# Designing a minibinder against an RsmD-family RNA methyltransferase

The target is an RsmD-family RNA methyltransferase from Clostridioides difficile, possibly a single domain of it.

Target sequence: MKVLFLNLDFKTAIDKLKLQNSKFDIIFMDPPYYKNMFIEAIEKIDNSNLLNEDGIIVVEHDTNDLFPDKICKLEKTRDKKYGNTTLTFYKMEA

Starting binder: MTIFAIDLDDPSIRYFGEGGSEQEYRVEDSDDEDLIELLRELLKDKPEEFVEEMVEVLEERLERRQ

Backbone model:
């Protein structure tokens, strides 16, 4: 359940929020089991227009996982390390 | 993967947990402290420094929107 099925669950959640025309100021996620799935989730959130103009995405991930500076229209603004865990922040590019 | 999404204008947090669980937590308008307390509860299993960073992020956004 936790590996591939968690990936399926977040896609369903994002699709539901999109159908409701929901917009949020902060979206937090912990990473999926496979690191490339969080890139996929961030892309889906951006493509689904779930963020208000000043909204942010916050990702909790393994410090050893590298996150790109830019994903779709989203740009990394900062990260903060807490041992083996890092929070990485994305917002829409101005 | 756990996702929660915060809407400051309808003050609420949408939570999507493992197994497809979904919860919606609402607070009264103008009750920023209840929203902060809700965030602390959702992150209670995280390290304290992690929780305080997320609380600071929320507080900063609440100040800007009020």
């Amino acid at each position: 359940m936790k590996v591939l099925f968690l990936n399926l669950d977040f896609k369903t959640a994002i699709d539901k929020l999109k159908l409701q025309n929901s917009k949020f100021d902060i979206i937090f996620m912990d990473p999926p089991y496979y690191k490339n799935m969080f890139i996929e989730a961030i892309e889906k959130i951006d493509n689904s227009n779930l963020l208000n103009e000043d909204g942010i995405i916050v990702v909790e991930h393994d410090t050893n996982d590298l996150f790109p500076d830019k994903i779709c229209k989203l740009e990394k603004t900062r990260d903060k390390k807490y041992g083996n865990t890092t929070l990485t922040f994305y917002k829409m590019e101005a | 993967m756990t996702i929660f999404a915060i809407d400051l204008d309808d003050p609420s947090i949408r939570y999507f947990g493992e197994g497809g669980s979904e919860q919606e937590y609402r607070v009264e308008d103008s009750d920023d402290e209840d929203l902060i307390e809700l965030l602390r509860e959702l992150l209670k299993d995280k390290p304290e420094e992690f929780v305080e960073e997320m609380v600071e992020v929320l507080e900063e956004r609440l100040e800007r929107r009020q």

All structures and binding effects here are computed predictions, not experimental measurements.

## 1. P47R

If the binder takes on P47R, its engagement with the target is predicted to stay about the same. Pro47, in a binder loop, makes no lasting contact, whereas arginine lies against target Tyr82 and hydrogen-bonds to its backbone. These contacts bring no evident benefit, and the starting design stays.

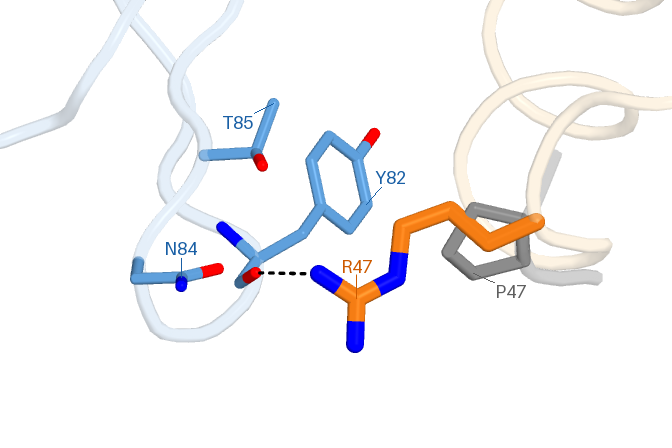
P47R, with the old side chain gray, the new one orange, and target Tyr82, Asn84 and Thr85 blue. Each close-up shows one of several predicted models, with close polar atoms joined by dashes; some don't hold up in repeat predictions, and the text doesn't count them.

## 2. R61F

The R61F variant matches the starting design in predicted binding. In the binder's second helix, Arg61 touches target Ile56 and hydrogen-bonds to the backbone of target Asp54. Phenylalanine exchanges that bond for broader contact with target Asp25, Ile26 and Asp54 through Ile56, perhaps an even trade. It is not kept.

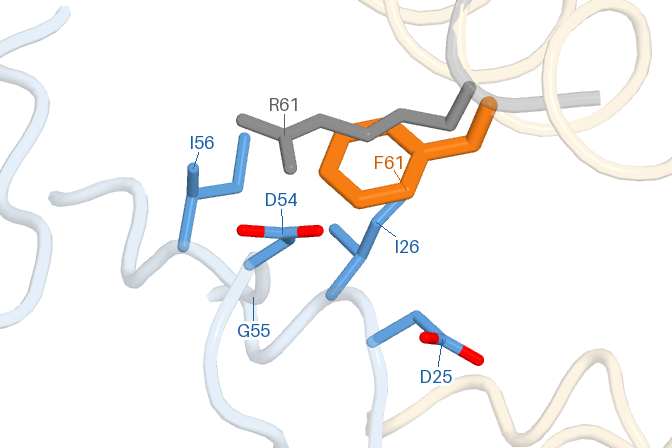
R61F beside target Asp25, Ile26, Asp54, Gly55 and Ile56.

## 3. F4Y, L8V, E22I, E49G

For the variant with F4Y, L8V, E22I and E49G, predicted binding is essentially unchanged. Binder Tyr4 and Val8 preserve the backbone hydrogen bonds to target Phe28 and Asp25. Binder Ile22 still touches target Lys16 but loses the salt bridge, and Gly49 replaces packing against target Tyr82 with a backbone hydrogen bond. None is carried forward.

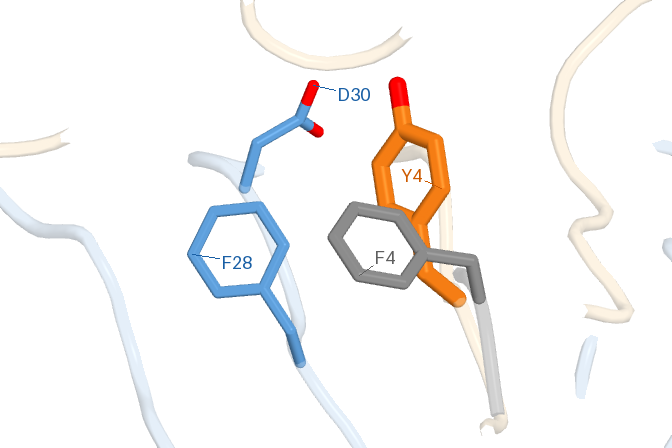
F4Y beside target Phe28 and Asp30.

## 4. T2R

With T2R, the binder's engagement with the target is expected to strengthen. Thr2, in the binder's first strand, holds target Asp30 through backbone hydrogen bonds. Arginine retains them and adds packing and a salt bridge to the same aspartate, a charge pairing that likely explains the gain. This becomes the best design so far.

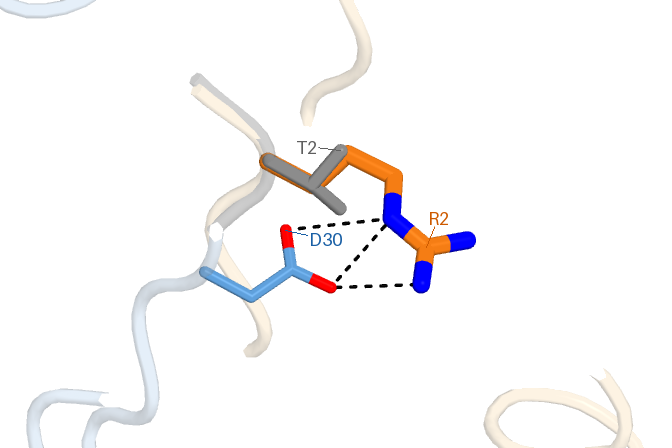
T2R beside target Asp30.

## 5. A5V

The A5V variant falls far below the best design so far in predicted binding and is dropped. First-strand Ala5 touches target Phe24. Valine also reaches target Ile27, while binder Lys46 stops packing against target Asp30. The contacts hardly explain so large a loss, though branching next to the backbone may fit poorly here.

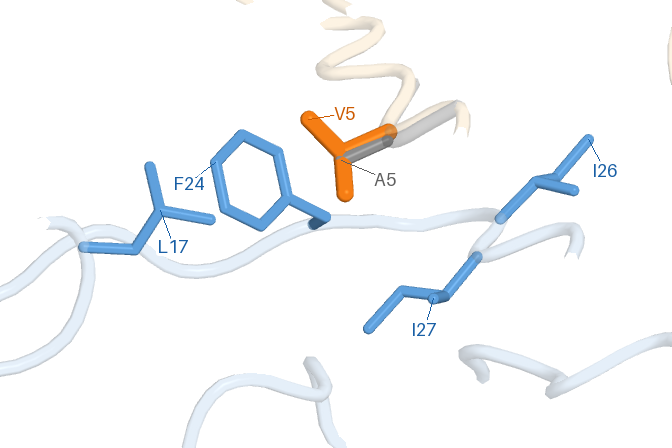
A5V among target Leu17, Phe24, Ile26 and Ile27.

## 6. V57L

For V57L, modelled binding deteriorates. Val57, in the binder's second helix, rests on target Phe89, whereas leucine meets target Ile26 and Ile56. Binder Glu53 also loses its hydrogen bond to target Tyr82, suggesting that the longer side chain alters how the helix sits. Valine stays.

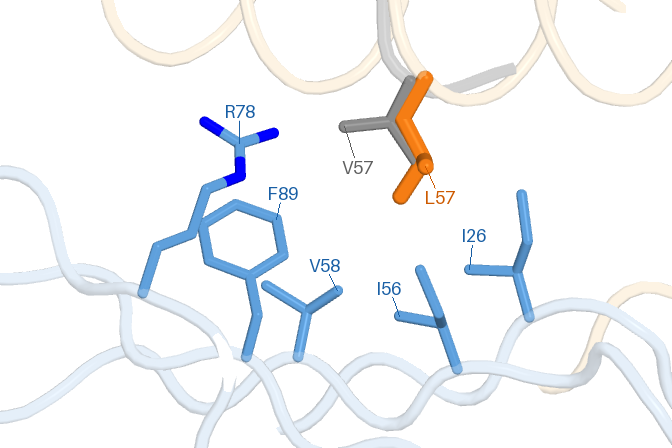
V57L among target Ile26, Ile56, Val58, Arg78 and Phe89.

## 7. F50I, R61A

If the binder takes on F50I and R61A, its engagement is predicted to improve. Both shrink second-helix side chains. Phe50 touches target Phe28, Glu60 and Leu87, while Ile50 meets target Tyr82 and Leu87. Ala61 gives up the arginine's contacts and only grazes target Ile26.

Binder Lys46, Glu53 and Val57 gain contact with target Phe28, Phe89 and Ile26, respectively, so the helix may settle more snugly. Neither mutation can be credited alone, and both join T2R in the best design so far.

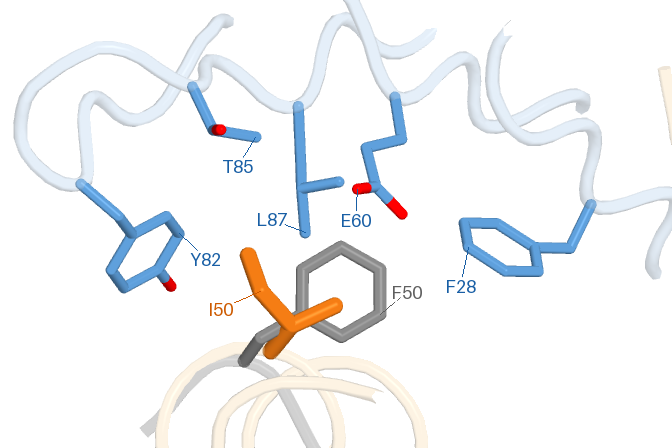
F50I among target Phe28, Glu60, Tyr82, Thr85 and Leu87.

## 8. D7W, K46H, E49F, L58M

The set D7W, K46H, E49F and L58M greatly underperforms the best design so far in predicted binding. Binder Trp7 and Met58 retain contact with target Phe24 and Ile26. However, loop residue His46 loses the lysine's salt bridges to target Asp30 and Glu60, Phe49 loses contact with target Tyr82, and the binder shifts. The lost charge pairing plausibly contributes, and the set is dropped.

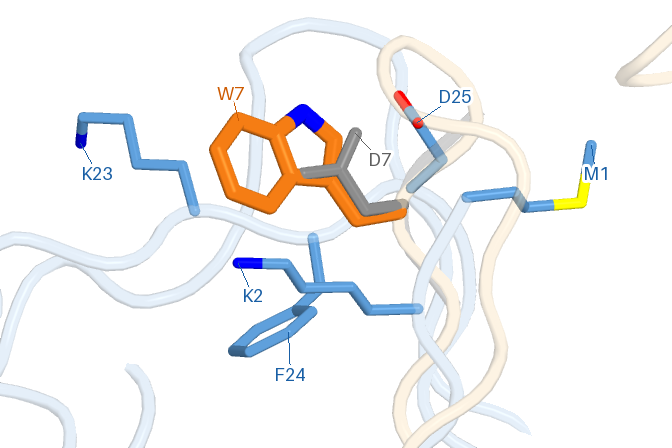
D7W near target Lys23, Phe24 and Asp25.

## 9. I3V, E22I, D32P, K46I

For I3V, E22I, D32P and K46I together, computed binding deteriorates sharply. Binder Val3 keeps target Phe10 and Met29 and adds target Leu6, while Pro32 in the first helix makes almost no contact. Binder Ile22 and Ile46 cannot form the earlier salt bridges to target Lys16, Asp30 and Glu60, which may help explain why the binder moves. None is retained.

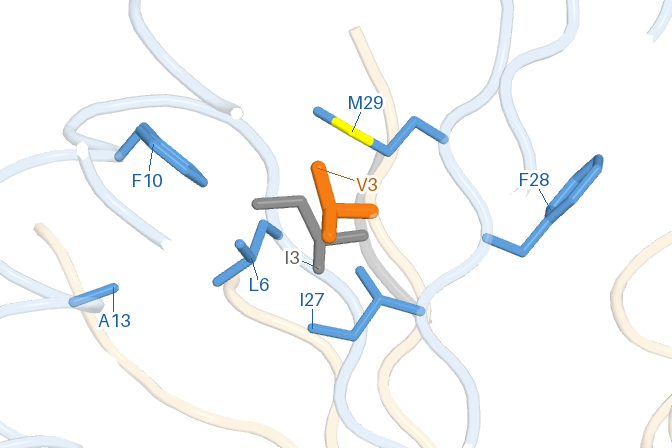
I3V near target Leu6, Phe10 and Met29.

## 10. F4K, E53D

With F4K and E53D, the binder's engagement is expected to be severely impaired. Lys4 keeps its strand pairing with target Phe28 and gains a salt bridge to target Asp30, but it replaces an aromatic ring with a charge beside a hydrophobic surface. Binder Leu43 and Lys46 both lose contact with target Phe28. Binder Asp53, probably too short, still pairs with target Lys80 but misses target Arg78, Leu87 and Phe89. Either mutation could be responsible, and both are dropped.

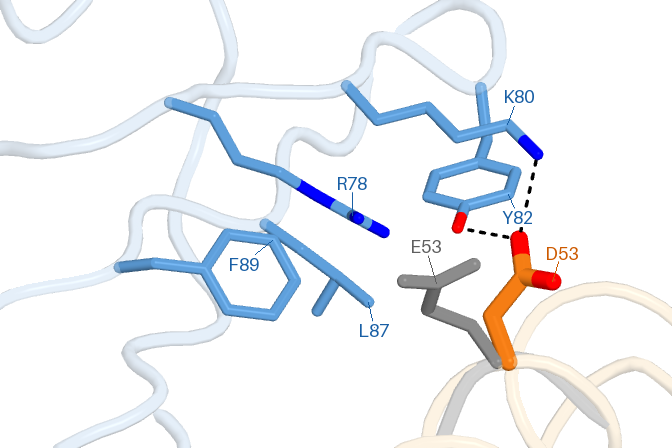
E53D among target Arg78, Lys80, Tyr82, Leu87 and Phe89.

## 11. M1F, L8N, K46E, E53T

The set M1F, L8N, K46E and E53T trails the best design so far by a wide margin in predicted binding. Binder Phe1 adds contact with target Pro31 and Pro32, and Asn8 holds on to target Asp25. Binder Glu46, though, puts negative charge beside target Asp30 and Glu60, and Thr53 loses the salt bridges to target Arg78 and Lys80. The binder shifts, possibly because of these charge changes, and nothing is kept.

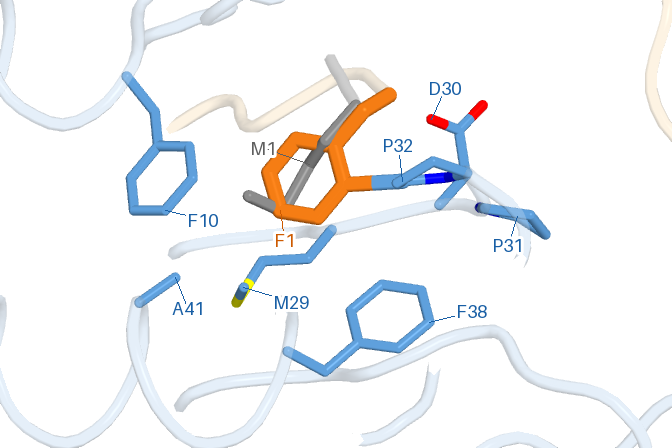
M1F near target Phe10, Met29, Pro31, Pro32 and Phe38.

## 12. F4Y, A5W, R14E, L43E

For F4Y, A5W, R14E and L43E together, modelled binding drops steeply. Binder Tyr4 keeps its contacts, while Trp5 reaches well beyond target Phe24, as far as target Ile45 and Leu50. Second-strand Glu14 loses target Leu17, Gln20 and Phe24, and first-helix Glu43 trades contact with target Phe28 for a place near acidic target Asp30 and Glu60. Bulk and repulsion may both underlie the binder's altered placement. The set is discarded.

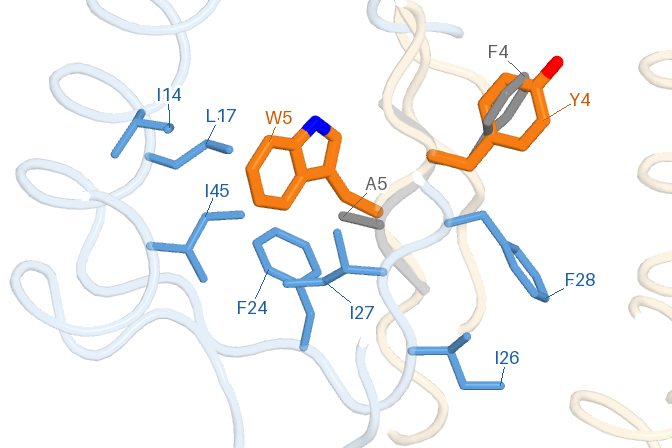
A5W and F4Y near target Ile14, Leu17, Phe24, Ile27, Phe28 and Ile45.

## 13. E49G, V57L

If the binder takes on E49G and V57L, its engagement is predicted to weaken. Gly49 only brushes target Tyr82, and binder Glu53 stops packing against that ring. Leu57 again leaves target Phe89 for target Ile56. The result resembles that of V57L alone, so the glycine's share is unclear. Neither is kept.

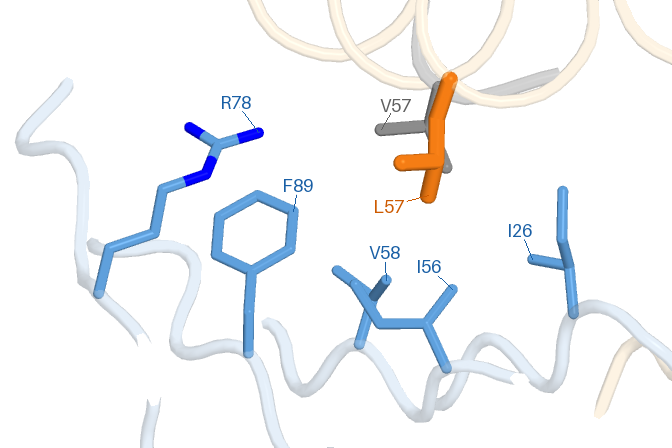
V57L near target Ile26, Ile56 and Phe89.

## 14. M54L

The M54L variant underperforms the best design so far in computed binding. Both side chains reach from the second helix to target Phe28 and Val58, so the contacts do not explain the loss. Flexible, unbranched methionine may simply fit better, and it stays.

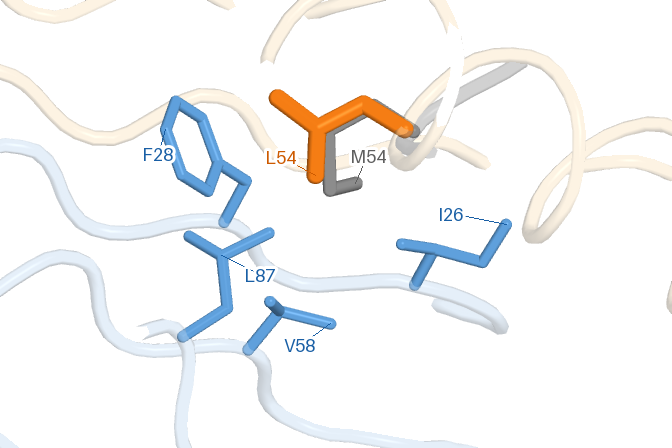
M54L among target Ile26, Phe28, Val58 and Leu87.

## 15. I6V, L8N, F16S, E18R

For I6V, L8N, F16S and E18R together, predicted binding worsens greatly. Binder Val6 and Asn8 keep their backbone hydrogen bonds and pick up target Met1 as the binder moves. In the second strand, Ser16 loses the phenylalanine's contact with target Ala13 and Leu17, and Arg18 finds no stable partner. Uncovering that hydrophobic patch may be costly. The set is dropped.

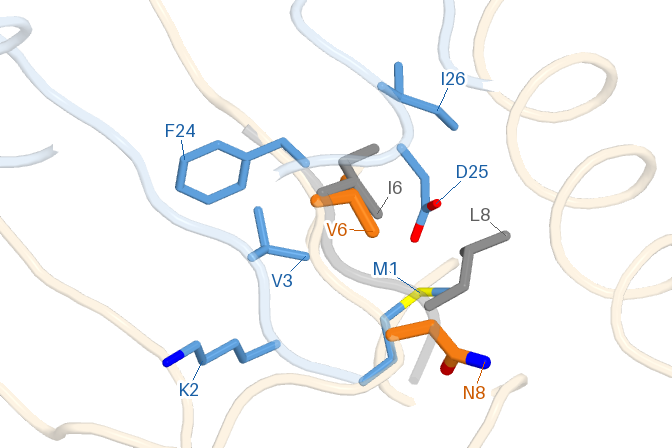
I6V and L8N near target Met1, Val3, Asp25 and Ile26.

## 16. F4K, I6K, E18I, G19M

With F4K, I6K, E18I and G19M, engagement is expected to be far weaker. The binder cannot be placed reliably, so its new contacts are unknown. Before mutation, binder Phe4 and Ile6 lie against target Phe28 and Ile26, while binder Glu18 and Gly19 sit by target Asp9. Lysines facing the hydrophobic target strand are a plausible cause. None is carried forward.

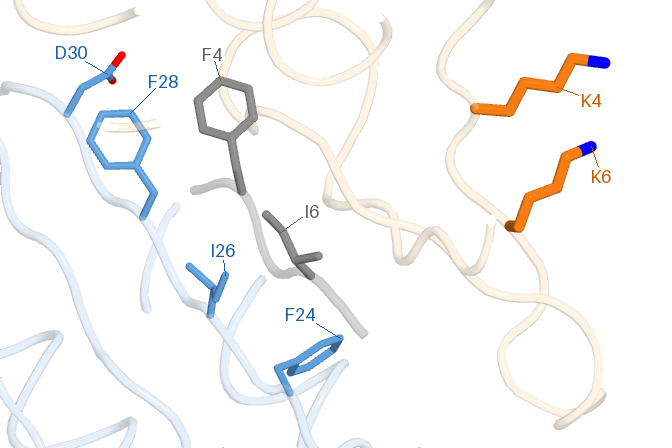
F4K and I6K, overlaid on the earlier design's pose, near target Phe24, Ile26, Phe28 and Asp30.

## 17. A5L, F16I, P47R, V57L

The set A5L, F16I, P47R and V57L outperforms the best design so far in predicted binding and is kept. Binder Leu5 extends beyond target Phe24 to target Leu17 and Ile27, while Ile16 leaves target Leu17 for target Phe10 and retains target Ala13. Binder Arg47 again engages target Tyr82, and Leu57 meets target Ile26 and Ile56.

Alone in earlier backgrounds, P47R is neutral and V57L harmful, which hints that binder positions 5 and 16 now share the hydrophobic patch more effectively. No variant isolates either mutation.

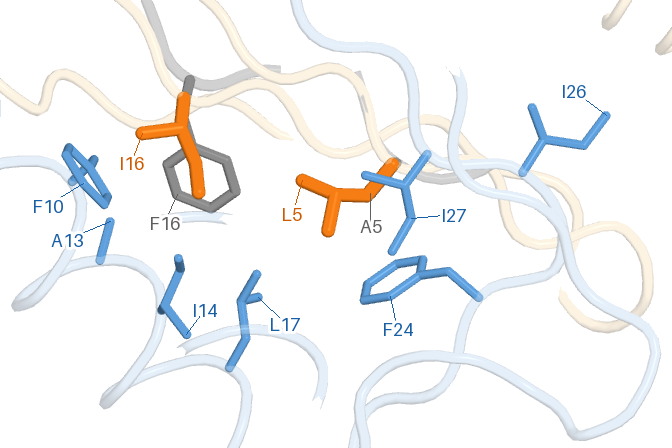
A5L and F16I near target Phe10, Ala13, Leu17, Phe24 and Ile27.

## The resulting design

The best design overall carries T2R, A5L, F16I, P47R, F50I, V57L and R61A. It is predicted to bind far better than the starting design, with a confidently modelled interface.

Final binder: MRIFLIDLDDPSIRYIGEGGSEQEYRVEDSDDEDLIELLRELLKDKREEIVEEMVELLEEALERRQ

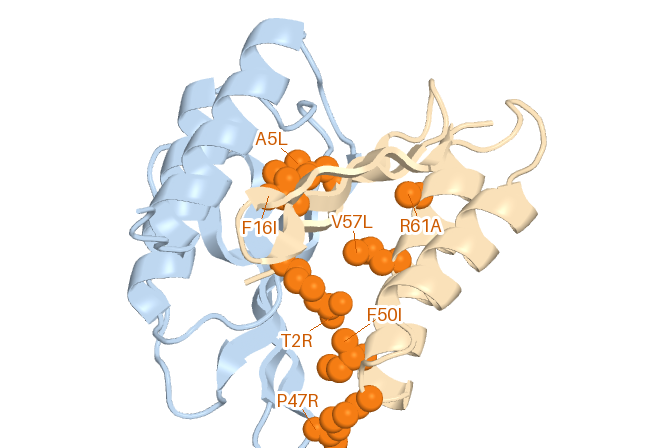
The final complex, with the target pale blue, the binder pale orange and side chains that differ from the start as orange spheres.

## What this target wants

The predictions favor a first binder strand that pairs its backbone with target Asp25 through Asp30. It carries arginine at position 2 for target Asp30 and hydrophobic side chains at positions 3 to 6. Leucine at 5 with isoleucine at 16 appears to suit the patch around target Phe10, Leu17 and Phe24. Valine at 5 is strongly disfavored, while tryptophan at 5, lysine at 4 or 6, and serine at 16 occur only in much poorer combinations.

Along the second helix, the predictions favor methionine at 54 against target Phe28 and Val58, and isoleucine at 50 together with alanine at 61. Leucine at 57 is a liability alone, though tolerated in the final combination.

Complementary charges also appear to matter, with binder Lys46 facing target Asp30 and Glu60, and binder Glu53 facing target Arg78 and Lys80. Every variant replacing either is predicted to bind far worse, although always alongside other mutations. The predictions therefore favor keeping both and avoiding acidic side chains at binder positions 43 and 46.